The binder covered a largely hydrophobic patch on an EthD domain-containing protein from Apiospora, where a helical stretch lies beside the edge of a β-sheet. The starting design was a helical minibinder of 83 residues.

Target sequence: MLIAYPATSIFNSTYYLTNHVPAVAKAWKPYGLTGYRALQPRAGSGSDPYVVIFEAEWPDMDAINDMLTRTPAEEKKRFEEDEKKFTNKAPVVWFMGVGAQG

Starting binder sequence: SLSPEEKAGYRKLVNELLKAAEKGEDIRKAVKRVLPDKNLERAQNLLEQAQEILQEQGPSFVRMLVVFWVDQYVQELKEAQAQ

Folding the sequences together gives this model.
Amino acid sequence: MLIAYPATSIFNSTYYLTNHVPAVAKAWKPYGLTGYRALQPRAGSGSDPYVVIFEAEWPDMDAINDMLTRTPAEEKKRFEEDEKKFTNKAPVVWFMGVGAQG
Amino acid sequence: SLSPEEKAGYRKLVNELLKAAEKGEDIRKAVKRVLPDKNLERAQNLLEQAQEILQEQGPSFVRMLVVFWVDQYVQELKEAQAQ
């Protein structure tokens, strides 16, 4: 599961990394989140298409479905409203399988 | 690329799926109901419009759920075509 915010976003990286991501990860762990990372451009690295890429690992597609459908409505609302605290643009969201890993 | 009329048609289907998700319906089944013809190109166009709606309106759980199951349907059709 990949969530990437465009580099053109007005983006509060500190809030995202220290507030939003830990809260989301804590809420997703009961549904089987096995790992995550948030990737940022290095300082002075030049043109990157995304200001941050969030990668969430799941054991299977049923775990993702459970998270998306069974998260309590009040938690869903809180996370959806929290979006506005760190970005002015919506992310691209897509799903991939692991072809290889080290 | 899709004409404005074609995009509007696919967006109506995305909105049907979003309404179904808000009611707690099984979106895995709902995707097959709105696109019963098993046409890979039309499923890919539906996915594109679901993703565009998510980017326009923000990442809600229901919008992510619709993108998720439309994407799964596209993968099922690709696998079937490869058989």

All structures and shifts in binding described here were computed, and none was checked by experiment.

At the start, the binder's fourth helix made most of the contacts. Its F61, M64, L65 and F68 faced the target's helical stretch from M61 to E83, with M64 and F68 also reaching the target's V93 and F95, respectively. The starting design served as the current lead until a variant outranked it.

The first trial was D71Y, at a fourth-helix aspartate that only grazed the target's F95. Predicted binding deteriorated sharply relative to the current lead. The tyrosine packed against F95 and hydrogen-bonded to its backbone, so the contacts alone did not explain the loss.

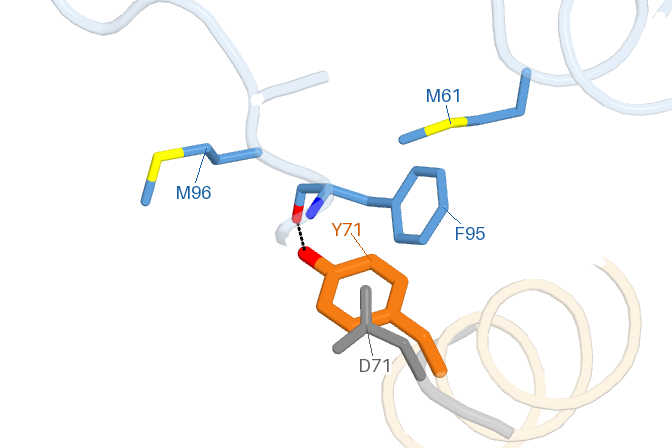
D71Y near the target's M61, F95 and M96, with the old side chain gray, the new one orange and target residues blue. Each close-up shows one of several predicted models, with close polar atoms joined by dashes; a bond that most other predictions lack is treated as absent in the text.

Next came F61L/L65V. The binder's F61 had lain against the target's M67, L68, T71, K76, F79 and E80, with a backbone hydrogen bond to E80, while L65 touched the target's L68 and T69. The variant was expected to bind far more weakly than the current lead, and it could not be placed reliably on the target. Shrinking both side chains probably removed too much hydrophobic surface, though their effects could not be separated.

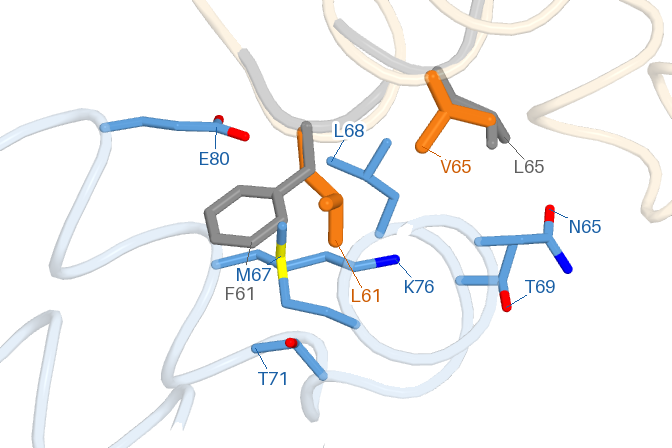
F61L/L65V laid onto the earlier design's pose, with the target's N65, M67, L68, T69, T71, K76 and E80.

V67I changed a fourth-helix valine that brushed the target's V93 and F95. The prediction placed it above the current lead. Isoleucine packed against F95, its extra carbon presumably closing a small gap while keeping valine's β-branched shape. This variant became the current lead.

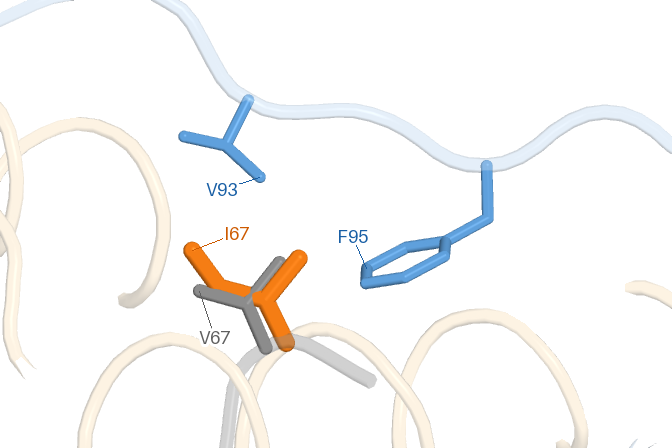
V67I beside the target's V93 and F95.

L65I altered the leucine resting on the target's L68 and T69. With this change, the binder was predicted to hold the target much less strongly. Isoleucine kept the target's L68 but lost T69, while the binder's M64 left V93 and its I67 left F95. Moving the branch closer to the backbone may have disturbed the seating of the whole helix.

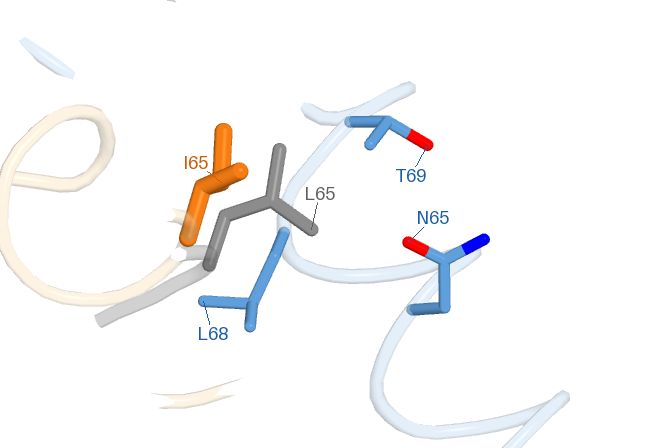
L65I with the target's N65, L68 and T69.

L65I/F68I paired that change with one at the binder's F68, which contacted the target's M61, I64, L68 and F95. Modelled binding fell steeply, and no trustworthy arrangement of the complex emerged. L65I had already been costly alone, so the share of F68I was uncertain, although a second β-branched residue could have strained the helix further.

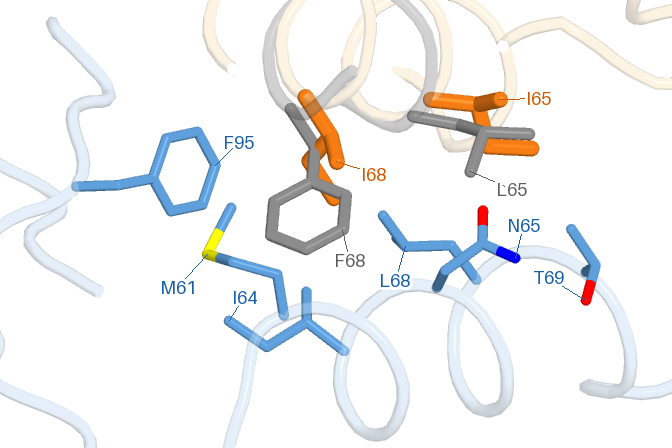
L65I/F68I with the target's M61, I64, N65, L68, T69 and F95.

L54M/Q55L/I67A/F68L spanned two helices. In the third, L54 touched the target's V93 and Q55 hydrogen-bonded to the backbone of P91; in the fourth, I67 and F68 both met the target's F95. The variant was predicted to bind far more weakly than the current lead. M54 kept V93, L55 lay against V92, and the binder's new L68 held much of the old site, but A67 hardly reached F95. Lost bulk at 67 and the missing hydrogen bond at 55 were plausible causes, neither of them isolated.

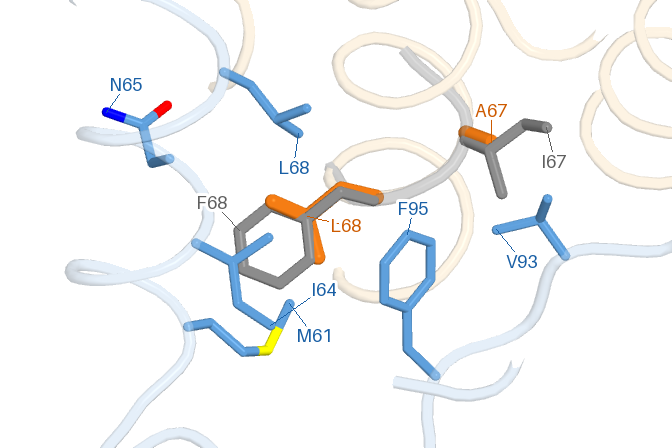
F68L and I67A with the target's M61, I64, N65, L68, V93 and F95.

L54S changed only the leucine lying on the target's V93. The calculation put it far below the current lead. Serine just skimmed the target's A90, and although the binder's Q55 picked up V92, its I67 lost F95. A small polar side chain was probably a poor cover for this nonpolar part of the sheet.

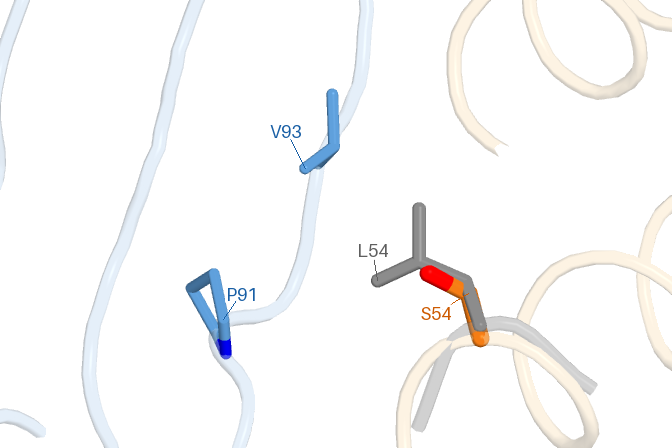
L54S near the target's P91 and V93.

P59F/D71Q replaced a loop proline that touched the target's E83 and P91, along with the aspartate at the fringe of F95. Bearing both changes, the binder was predicted to bind more strongly. F59 kept the proline's partners, and Q71 packed on F95 and hydrogen-bonded to its backbone. The binder's Q51 gained a hydrogen bond to the backbone of V93, while L54 loosened from V93 and I67 from F95.

A broader side chain in the loop and hydrogen bonds along the strand may both have helped. Tyrosine at 71 had made the same contacts with a very different result, so either the slimmer glutamine fitted better or F59 supplied the gain. The pair was carried into the current lead.

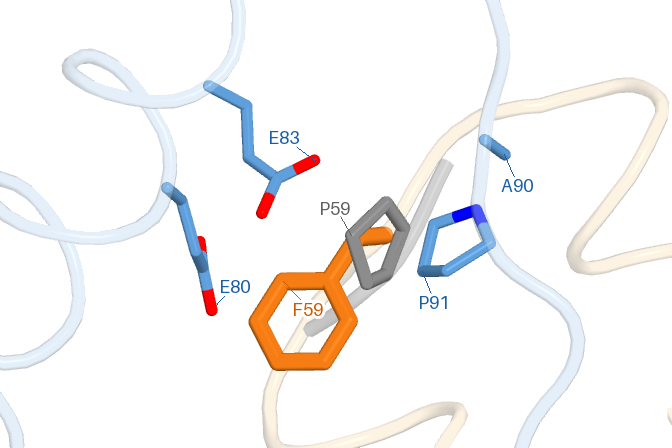
P59F with the target's E80, E83, A90 and P91.

M64R/I67L changed a methionine lying on the target's L68 and V93 and an isoleucine now only lightly touching V93 and F95. Computed binding worsened greatly. R64 made only glancing contact with V93 and F95, L67 had no lasting partner, and the binder's L54 and Q55 lost their hold around the target's P91. A long, charged side chain on a hydrophobic floor was a likely problem, though I67L may have contributed.

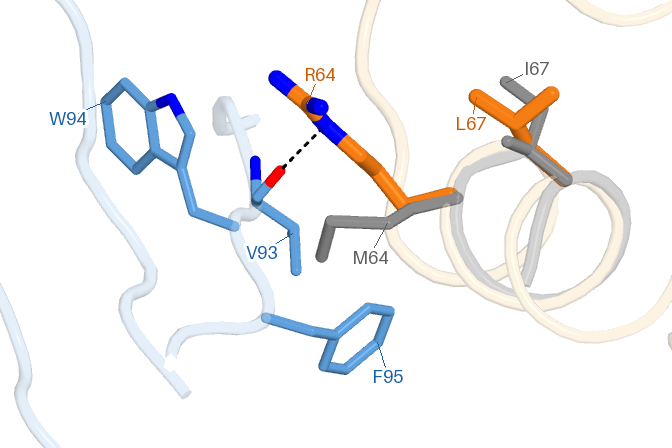
M64R/I67L, with the old binder laid onto the new pose, beside the target's V93, W94 and F95.

F68L was then tried alone, at the ring contacting the target's M61, I64, N65, L68 and F95. The variant was expected to bind on par with the current lead. Leucine retained all of these except the target's L68. The binder's L54 regained V93, and Q55 traded its hydrogen bonds to the backbone of A90 and P91 for packing on V92. The site apparently did not require an aromatic ring.

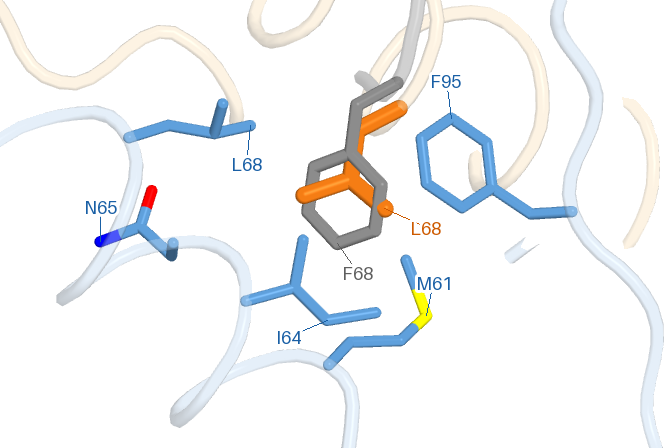
F68L with the target's M61, I64, N65, L68 and F95.

V34L lay in the second helix, where the valine had no regular contact with the target. The prediction placed it level with the current lead. Leucine also stayed clear of the interface, which probably explained the indifference.

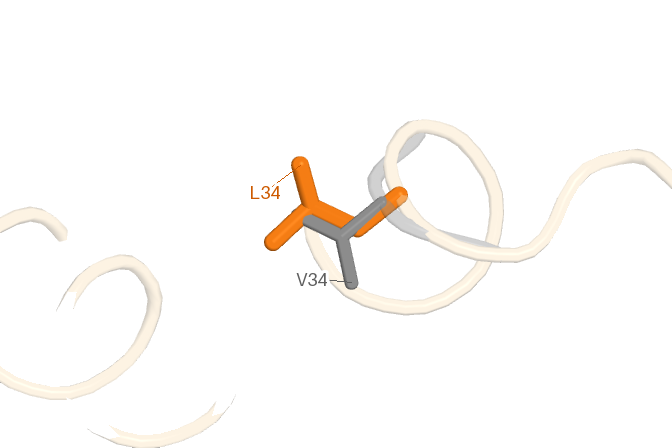
V34L, with no target residue close enough to draw.

E41K reversed a charge in the third helix, at a glutamate with no stable partner on the target. With it, the binder was predicted to bind about as strongly as before. Lysine found no partner either, and a lost hydrogen bond between the binder's Q55 and the target's A90 seemed to matter little.

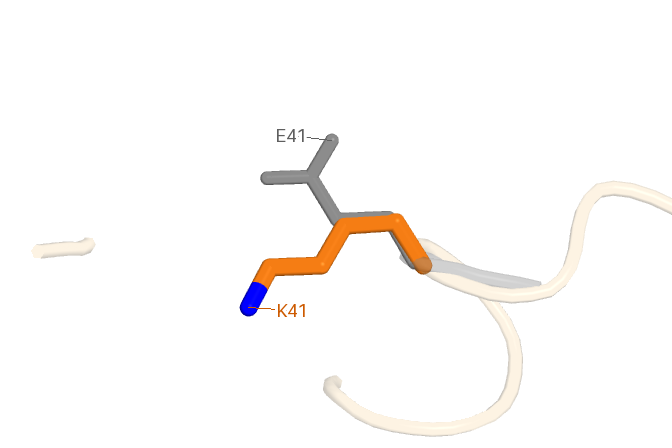
E41K, with no target residue near enough to be shown.

N15E changed a first-helix asparagine that lay away from the target. Predicted binding remained essentially unchanged. The glutamate made no persistent contact, so its charge presumably had little to act on.

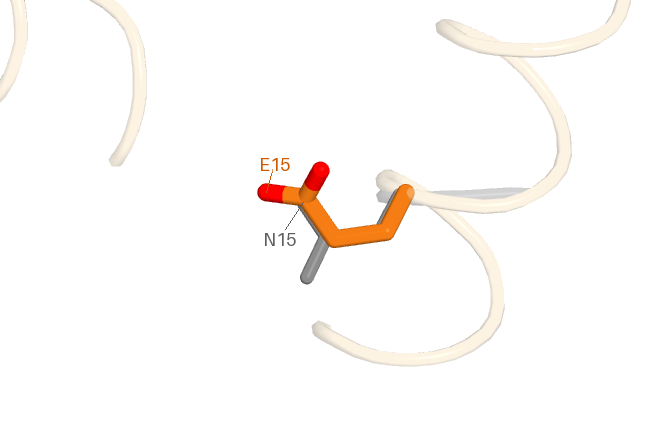
N15E, with no target residue within drawing range.

E5K/F68L combined a change at a first-helix glutamate outside the interface with leucine in place of the ring beside the target's M61, I64 and F95. The variant was expected to roughly match the current lead. K5 stayed off the target and the binder's L68 packed as it had alone, while its M64 picked up the target's M1. The lysine appeared to add nothing.

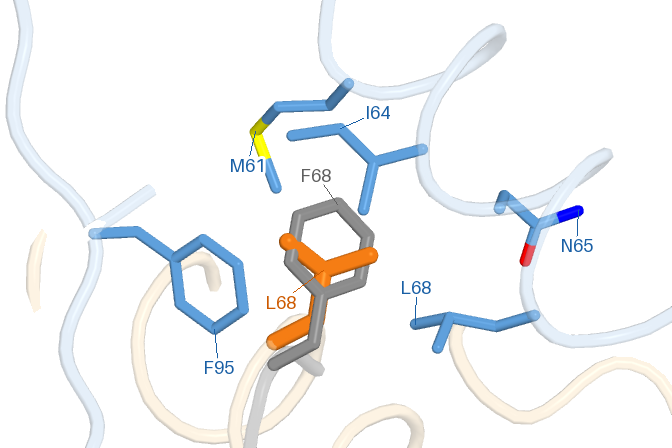
F68L from E5K/F68L, with the target's M61, I64, N65, L68 and F95.

V31I/L54S changed a second-helix valine that did not engage the target and the leucine now resting on the target's P91. The modelling ranked it below the current lead. I31 made no lasting contact, S54 again only skimmed A90, and the binder's Q55 lost its hydrogen bonds to the target's backbone. Given the earlier result for L54S alone, serine was the likelier cause.

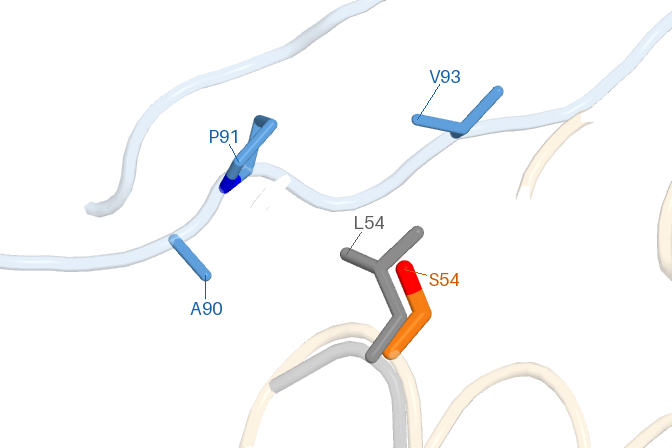
L54S with the target's A90, P91 and V93.

Q55V/F68V replaced the glutamine hydrogen-bonded to the backbone of the target's A90 and P91, and the ring spanning the target's helix and F95. Carrying these changes, the binder was predicted to bind less strongly. V55 scarcely met A90 and P91, and V68 kept only F95. Valine seemed too short to bridge helix and sheet as leucine had, although the change at 55 may also have cost something.

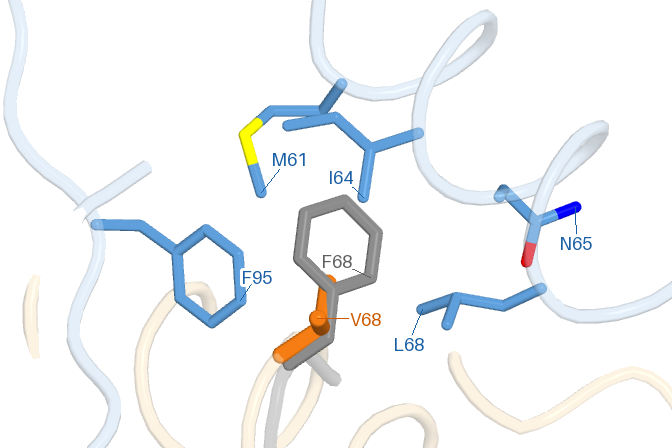
F68V with the target's M61, I64, N65, L68 and F95.

F61H changed the phenylalanine seated among the target's M67, L68, T71, K76, F79 and E80. Modelled binding declined relative to the current lead. Histidine retained the target's L68, T71 and K76 but lost M67, F79 and E80, including the backbone hydrogen bond. The smaller, more polar ring probably filled the pocket less well.

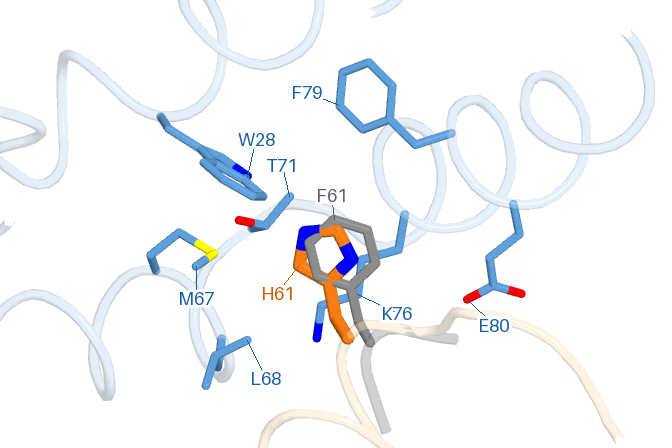
F61H with the target's W28, M67, L68, T71, K76, F79 and E80.

In E41K/V62D/M64T/F68L, the binder's E41 and V62 had no settled contacts, M64 lay on the target's L68 and V93, and F68 occupied the site between the target's M61 and F95. The variant was predicted to bind more strongly than the current lead. K41 stayed clear, D62 just reached the target's K76, T64 packed on the target's L68 and F95, and leucine at 68 sat as before. The binder's L54, Q55 and F59 gained packing on V93, V92 and I3, respectively, while Q55 gave up its hydrogen bonds.

E41K and F68L had each been neutral alone, which pointed to V62D, M64T or the combination. Compact threonine may have let the helix settle closer, and aspartate may have felt a weak attraction to K76. All four changes passed into the current lead.

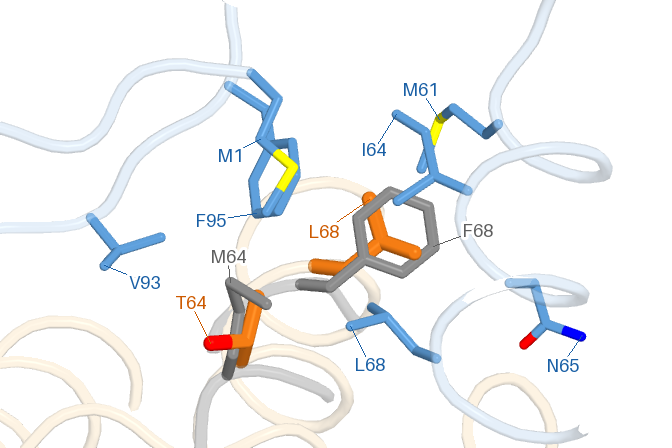
F68L and M64T with the target's M1, M61, I64, N65, L68, V93 and F95.

F61K/L68S changed the phenylalanine in the pocket by the target's M67 and F79, and the leucine touching the target's M61, I64, N65 and F95. The prediction put it far below the current lead, with no dependable binding geometry. Charged and polar side chains at both hydrophobic anchors probably left too little to hold the helix in place.

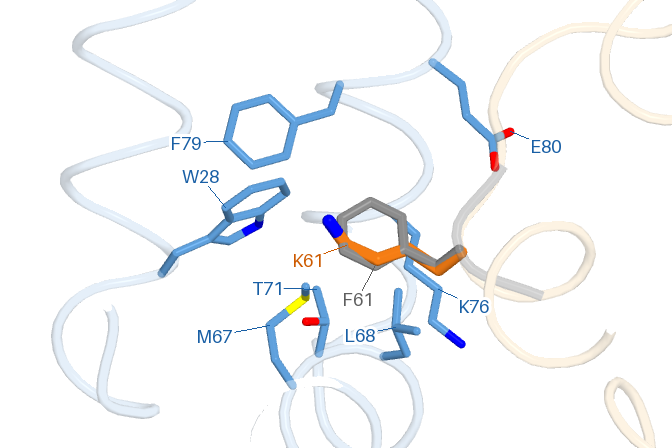
F61K with the target's W28, M67, L68, T71, K76, F79 and E80.

The best design overall carried E41K/P59F/V62D/M64T/V67I/F68L/D71Q. It was predicted to bind far better than the start, with a confidently modelled interface.

Final binder sequence: SLSPEEKAGYRKLVNELLKAAEKGEDIRKAVKRVLPDKNLKRAQNLLEQAQEILQEQGFSFDRTLVILWVQQYVQELKEAQAQ

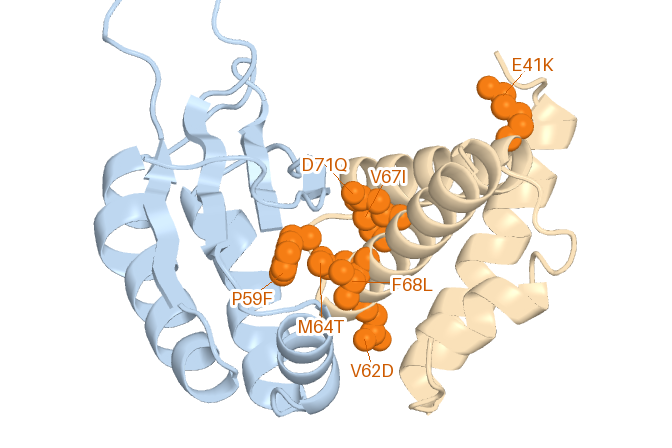
The final complex, with the target pale blue, the binder pale orange and side chains that differ from the start as orange spheres.

For this target, the predictions favored a hydrophobic core on the binder's fourth helix: phenylalanine at 61 for the pocket by the target's M67 and F79, leucine at 65 against the target's L68 and T69, and leucine or phenylalanine at 68 between the target's M61 and F95. Along the sheet, they favored leucine at 54 over P91 and V93, and isoleucine at 67 beside F95. F59, D62, T64 and Q71 belonged to improved binders, but only in combinations. At the rim, the final model had the binder's R28 in a salt bridge with the target's D62, W69 hydrogen-bonded to N65, and Q51 and Q71 bonded to the target's backbone.

The predictions disfavored smaller or more polar residues at binder positions 54 and 61, β-branching at 65 and tyrosine at 71. On evidence from combined changes only, they also argued against arginine at 64, alanine or leucine at 67, and valine, isoleucine or serine at 68. Changes away from the interface, tried singly, made little predicted difference.